Biochemist: What surface of the target does the binder cover?

Structural biologist: The target is an HTH marR-type domain-containing protein from Candidatus Thorarchaeota. The site joins stretches of helix with neighboring loops, and is largely polar, with several basic side chains. Every structure here is computed, as is each verdict on whether a change helps, hurts or preserves binding; nothing is measured.

Biochemist: The target sequence is MVMMMSSVSEIILRTQQEPSCMVIMSEEITELQKNILRLILADNRRPNAIASILRRRNFACNQNDIVQALLDLEKRNLVEKLTTKAWTAKENAEDYID

The starting minibinder, of 67 residues, is PSKEEIRRRLERRFRRLTRRYKFAYRKIQKYRRMGPGAAGLAEFYEKRDDAIGDVMDVIINMLFALN

Backbone model:
Amino acid sequence: MVMMMSSVSEIILRTQQEPSCMVIMSEEITELQKNILRLILADNRRPNAIASILRRRNFACNQNDIVQALLDLEKRNLVEKLTTKAWTAKENAEDYID
Amino acid sequence: PSKEEIRRRLERRFRRLTRRYKFAYRKIQKYRRMGPGAAGLAEFYEKRDDAIGDVMDVIINMLFALN
């Protein structure tokens, strides 16, 4: 039985998914990013508002964490800016939160 | 006035602003889908959305400062 939780788990993120190593690049979004997508798929939001909601749900994050996560999501073509400060999710983002 | 009362007042104002923010957001999407002829209307609501959001950000900061 392949153990995904081997020690050093250095392989957990990579080796257990070796055939899908390149696919990992499209599935390497963090839990924070998944929660961000869930929020903005429902409605557009600004980073400060996103941080406020997630902190009330006991996630340890601040506005800078949200901005960084959004920039990474933008590079993956999963979000875009609606205004100078508000972000919205693209249609394909739904594939990453189920 | 107690911290709890101040917090409740700020949260009520935030909820009212949230409704206006969502309204502007829907208008942006509506007019963008209508094409270039409605670009001016979309821009109007983009500016309104940003202005409302700026006030909401101030309220968020005030709520955090209350501890």

Substitutions are always in the binder. What does I28N+D54Q+D57Q do?

Structural biologist: It is predicted to diminish binding. Binder position 28 is in helix 1, and 54 and 57 are in helix 2, so a hydrophobic side chain and two negative charges go together. Neither the start nor this candidate can be placed reliably on the target, so contacts offer no explanation.

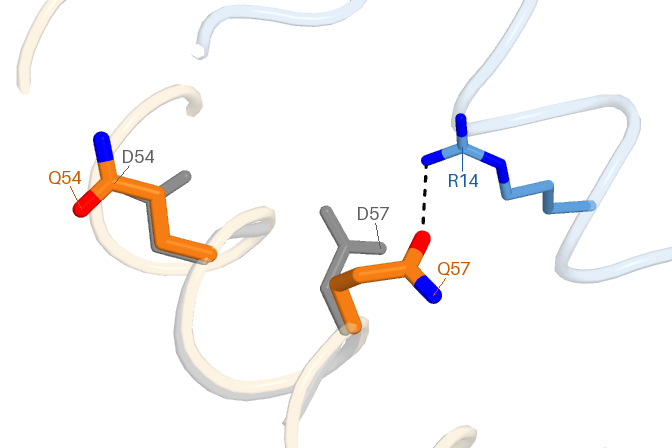
D54Q+D57Q near target R14, with the old binder overlaid on the new pose; old side chains are gray, new ones orange and target residues blue. Each close-up shows one of several predicted models, with close polar atoms joined by dashes; the description keeps to bonds found in a majority of the models.

Biochemist: And K22R+D50G+D54Q?

Structural biologist: Predicted affinity is lower than for the start. Position 22 in helix 1 stays positive, while helix 2 loses two acids. Glycine also tends to loosen helices, but with the placement uncertain, no cause can be assigned.

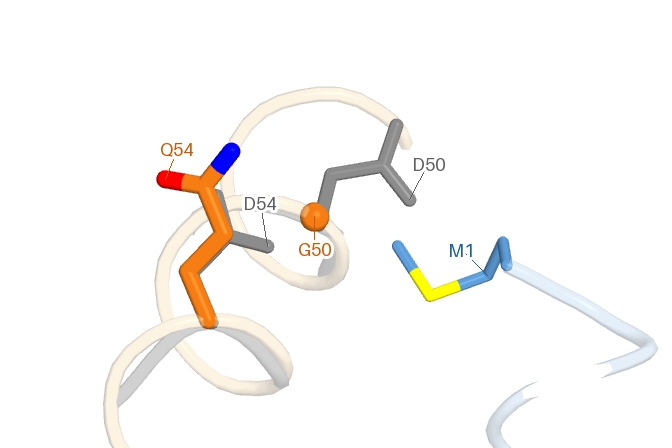
D50G+D54Q near target M1, with the old binder overlaid on the new pose.

Biochemist: What about E11R+I28L+L63K?

Structural biologist: That is computed to be unfavorable. It reverses a charge and reshapes a hydrophobic side chain in helix 1, and adds a positive charge to helix 2. No dependable interface emerges.

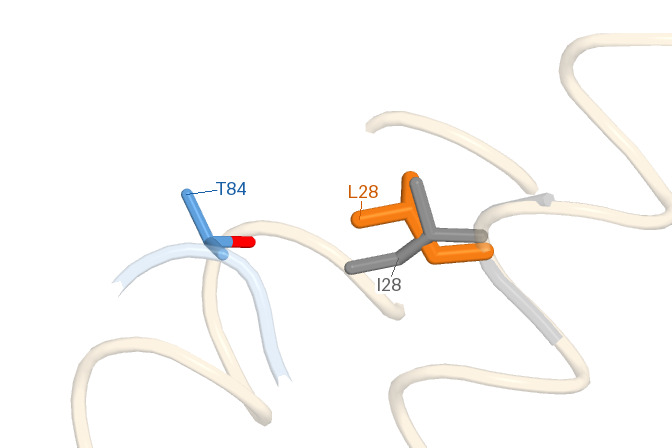
I28L near target T84, with the old binder overlaid on the new pose.

Biochemist: How does D54E fare alone?

Structural biologist: Predicted affinity decreases. The acid keeps its charge and grows by a methylene, but the docking stays too uncertain to say why that matters.

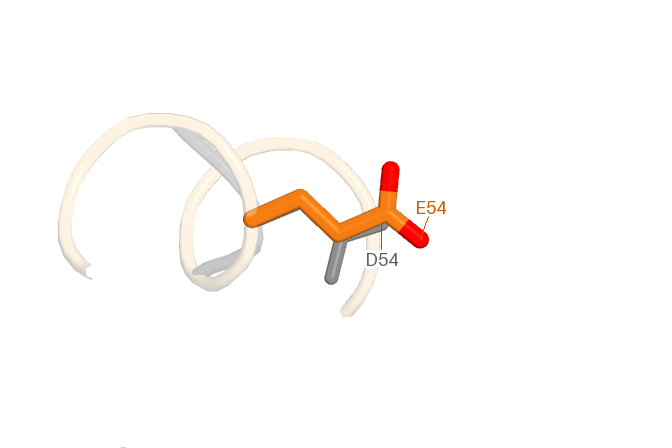
D54E, with the old binder overlaid on the new pose and no target residue close enough to draw.

Biochemist: And Y25S+R32M+D54W?

Structural biologist: The combination is predicted to diminish binding. Helix 1 gives up an aromatic ring and a positive charge, and helix 2 trades an acid for a bulky ring. Their effects can't be separated, and the binder remains unsettled.

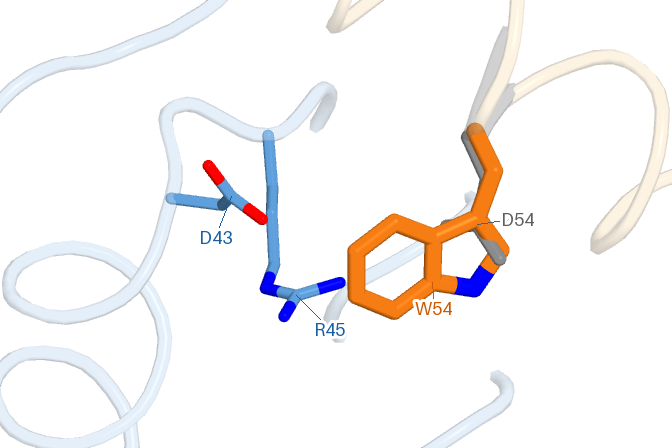
D54W near target D43 and R45, with the old binder overlaid on the new pose.

Biochemist: What happens with D50S?

Structural biologist: Predicted affinity is lower. A small hydroxyl replaces a carboxylate in helix 2, with no trustworthy contacts before or after.

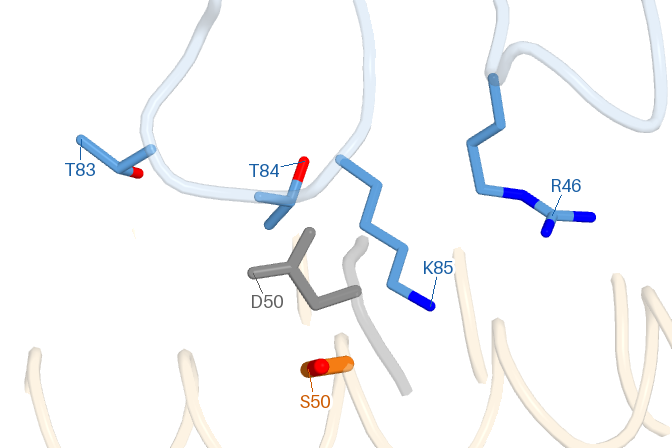
D50S with target R46, T83, T84 and K85.

Biochemist: And E46K?

Structural biologist: This charge reversal in helix 2 is computed to be unfavorable. Lysine might suit a basic surface poorly, but that is a guess without a reliable complex.

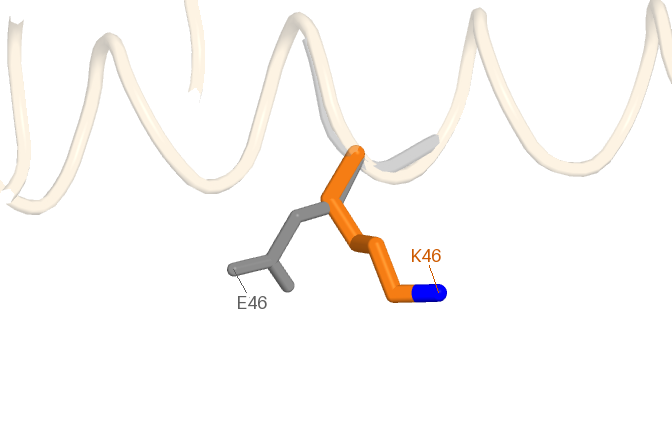
E46K, with the old binder overlaid on the new pose and no target residue close enough to draw.

Biochemist: What does D49K do?

Structural biologist: Predicted affinity decreases. It is another switch from acid to base, about a helical turn along, and again there is no firm interface to interpret.

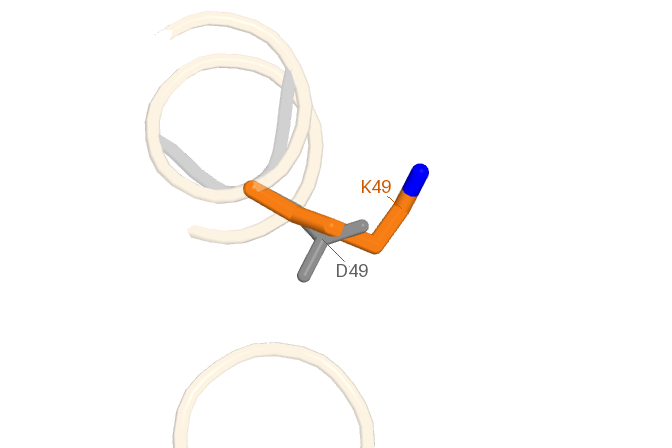
D49K, with the old binder overlaid on the new pose and no target residue close enough to draw.

Biochemist: How about G53W+D54E+D57H?

Structural biologist: It is predicted to diminish binding, so the start remains the current lead. Helix 2 gains considerable bulk and loses a negative charge, and its position on the target is still unresolved.

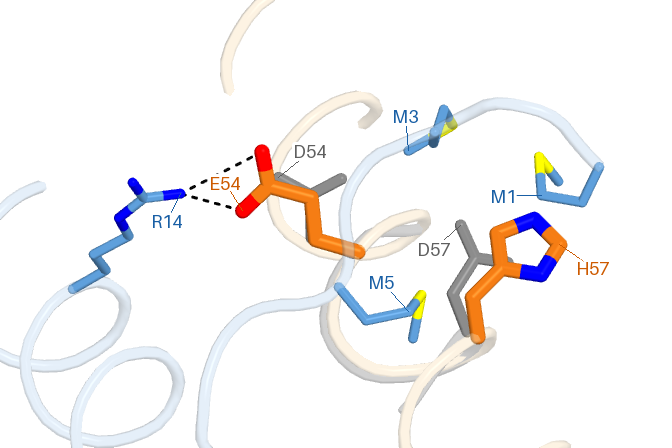
D54E+D57H near target M1, M3, M5 and R14, with the old binder overlaid on the new pose.

Biochemist: What comes of E46A+I52V+I60E?

Structural biologist: Predicted affinity increases, and this candidate becomes the current lead. The binder now has a well-defined position. In helix 2, E60 forms a salt bridge with target R46 and a hydrogen bond to target N48, neither of which an isoleucine side chain could make. Binder A46 and V52 have no persistent target contacts. That makes I60E the likeliest contributor, although no candidate tests it alone.

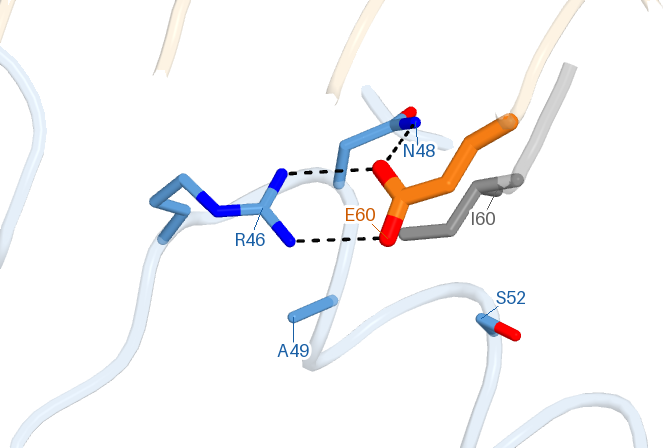
I60E with target R46, N48, A49 and S52.

Biochemist: On that background, what does M56D do?

Structural biologist: Predicted affinity is far lower. Binder M56, in helix 2, lies against target R46, and with aspartate the complex is no longer reliably placed. An acid near arginine sounds attractive, but arginine also offers a long stem and a flat face. Methionine probably covers that surface in a way a short, charged side chain cannot.

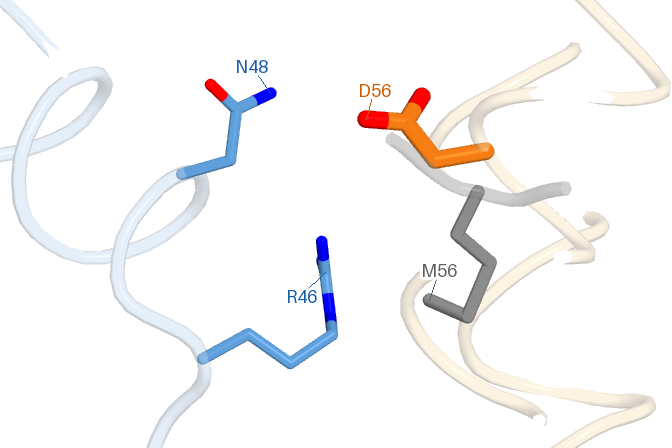
M56D with target R46 and N48, the variant overlaid on the earlier design's pose.

Biochemist: And R32I+G53M+D57E?

Structural biologist: It is computed to be strongly unfavorable. In the current lead, binder R32 hydrogen-bonds to the backbone of target L82, and G53 grazes target R46 and K85. Binder D57 forms salt bridges with both of those basic residues and rests against target N48. After the substitutions, the defined arrangement is lost. Methionine may crowd the space glycine leaves, or the longer acid may misplace its charge, but no single substitution can be blamed.

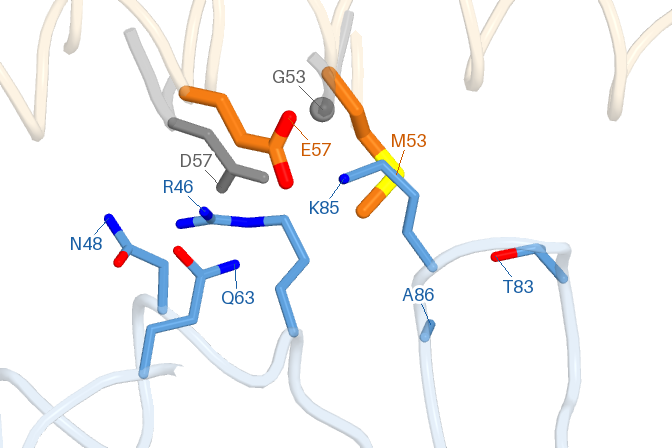
G53M+D57E with target R46, N48, Q63, T83, K85 and A86, the variant overlaid on the earlier design's pose.

Biochemist: What about Q29L+R32K?

Structural biologist: The pair is predicted to boost binding greatly, and is carried forward in the current lead. Binder Q29 has no lasting target contact, whereas L29 nestles against target L82. K32 exchanges arginine's backbone hydrogen bond for close contact with the same leucine, and binder I28 joins in. Helix 1 plausibly gains by covering a hydrophobic spot with leucine, isoleucine and the lysine stem, though the two substitutions share the credit.

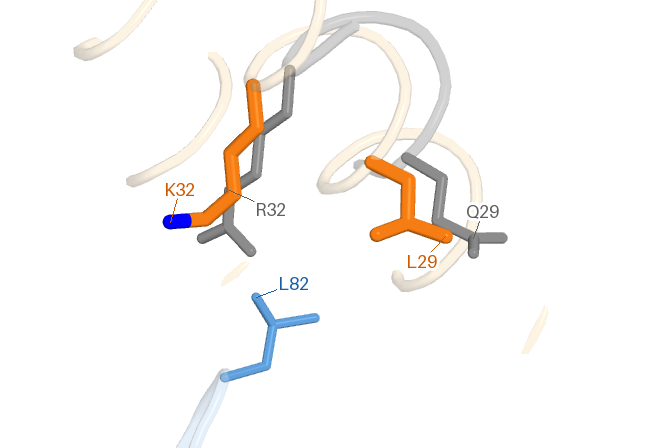
Q29L+R32K with target L82.

Biochemist: How does Y21R+E60Q compare?

Structural biologist: Predicted affinity decreases sharply. Binder Y21, in helix 1, lies against target R46 and hydrogen-bonds to target N44 and the K85 backbone; arginine only brushes target N44 and A86. Q60 keeps the hydrogen bond to target N48, but loses the salt bridge to R46 and the contact with A49.

Elsewhere, binder D54 pairs with target R46 and binder D49 meets target T83. However, binder K32 leaves target L82, M56 leaves target R46, and D57 loses its bridge to target K85. Both substitutions remove a partner of target R46 and make the binder more positive, so either or both could be responsible.

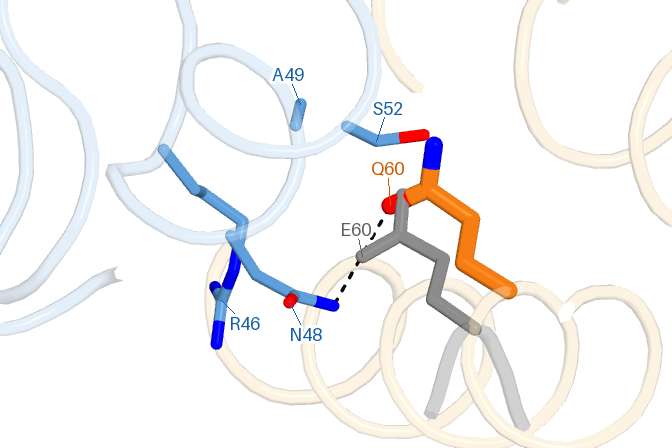
E60Q with target R46, N48, A49 and S52.

Biochemist: And A46E?

Structural biologist: Predicted affinity is higher, making this the current lead, with the starting glutamate restored. Alanine only skims target T83. Glutamate reaches along T83 and T84 and hydrogen-bonds to both the side chain and backbone of T84, so its length and polar tip seem to suit this loop.

Binder Y25 and I28 now contact target T83, while I28 and K32 let go of target L82. Binder D50 trades a hydrogen bond to the T84 backbone for a salt bridge with target K85. The result also suggests that E46A was a passenger in the earlier gain.

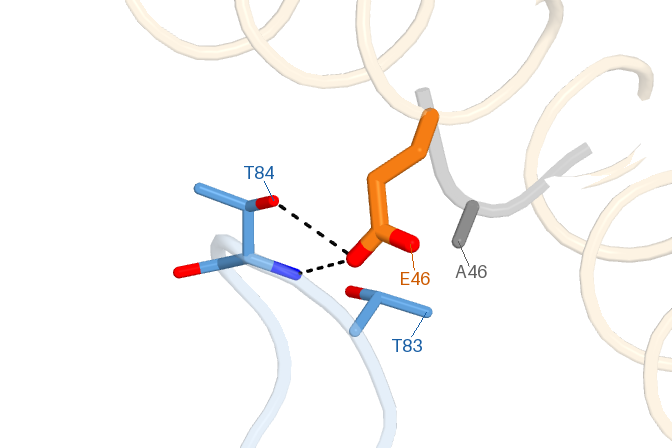
A46E with target T83 and T84.

Biochemist: What does D50N do?

Structural biologist: Predicted affinity is essentially unchanged, and the current lead keeps D50. Asparagine has a similar shape and still lies against target T84, but loses the salt bridge with target K85. Binder D57 picks up a bridge to that lysine, which may compensate.

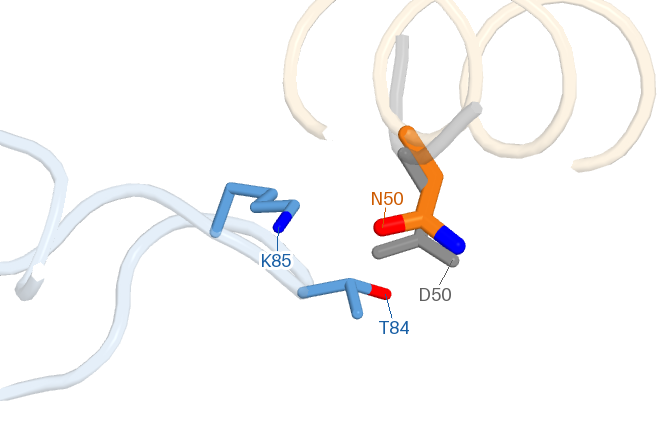
D50N with target T84 and K85.

Biochemist: Which design comes out best overall?

Structural biologist: The one carrying Q29L+R32K+I52V+I60E. Its modelled interface is confident, and its predicted affinity is far higher than the start's.

Its sequence is PSKEEIRRRLERRFRRLTRRYKFAYRKILKYKRMGPGAAGLAEFYEKRDDAVGDVMDVIENMLFALN

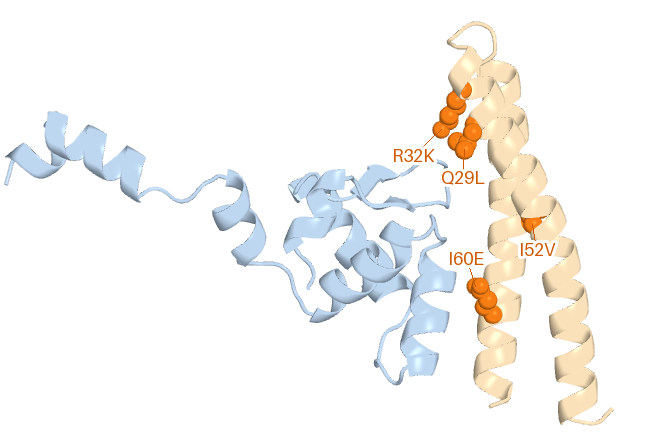
The whole final complex, with the target pale blue, the binder pale orange and side chains that differ from the start as orange spheres.

Biochemist: So what does this target want from a binder?

Structural biologist: The predictions favor surrounding target R46 with both charge and nonpolar surface. Binder D57 and E60 supply salt bridges and also engage target N48, while Y21 and M56 lie against the arginine. Further along helix 2, binder N61 hydrogen-bonds to target N48 and R55, and F64 rests on R55, though neither position is varied here.

At the target loop from L82 to A86, they favor a long acid at binder position 46 for T83 and T84. Binder D50 and D54 pair with target K85, although position 50 tolerates an amide. On helix 1, Y25 hydrogen-bonds to target N44 and touches T83 and A86, and I28 also meets T83. L29 with K32 is favored as a pair, even though their contacts with target L82 are not firm features of the final model.

The clearest thing to avoid is replacing M56 with a short acid. The predictions also disfavor putting arginine at 21 while neutralizing 60, and combining bulk at 53 with a longer acid at 57 and isoleucine at 32. Those warnings apply to the combinations, since their members are not tested singly.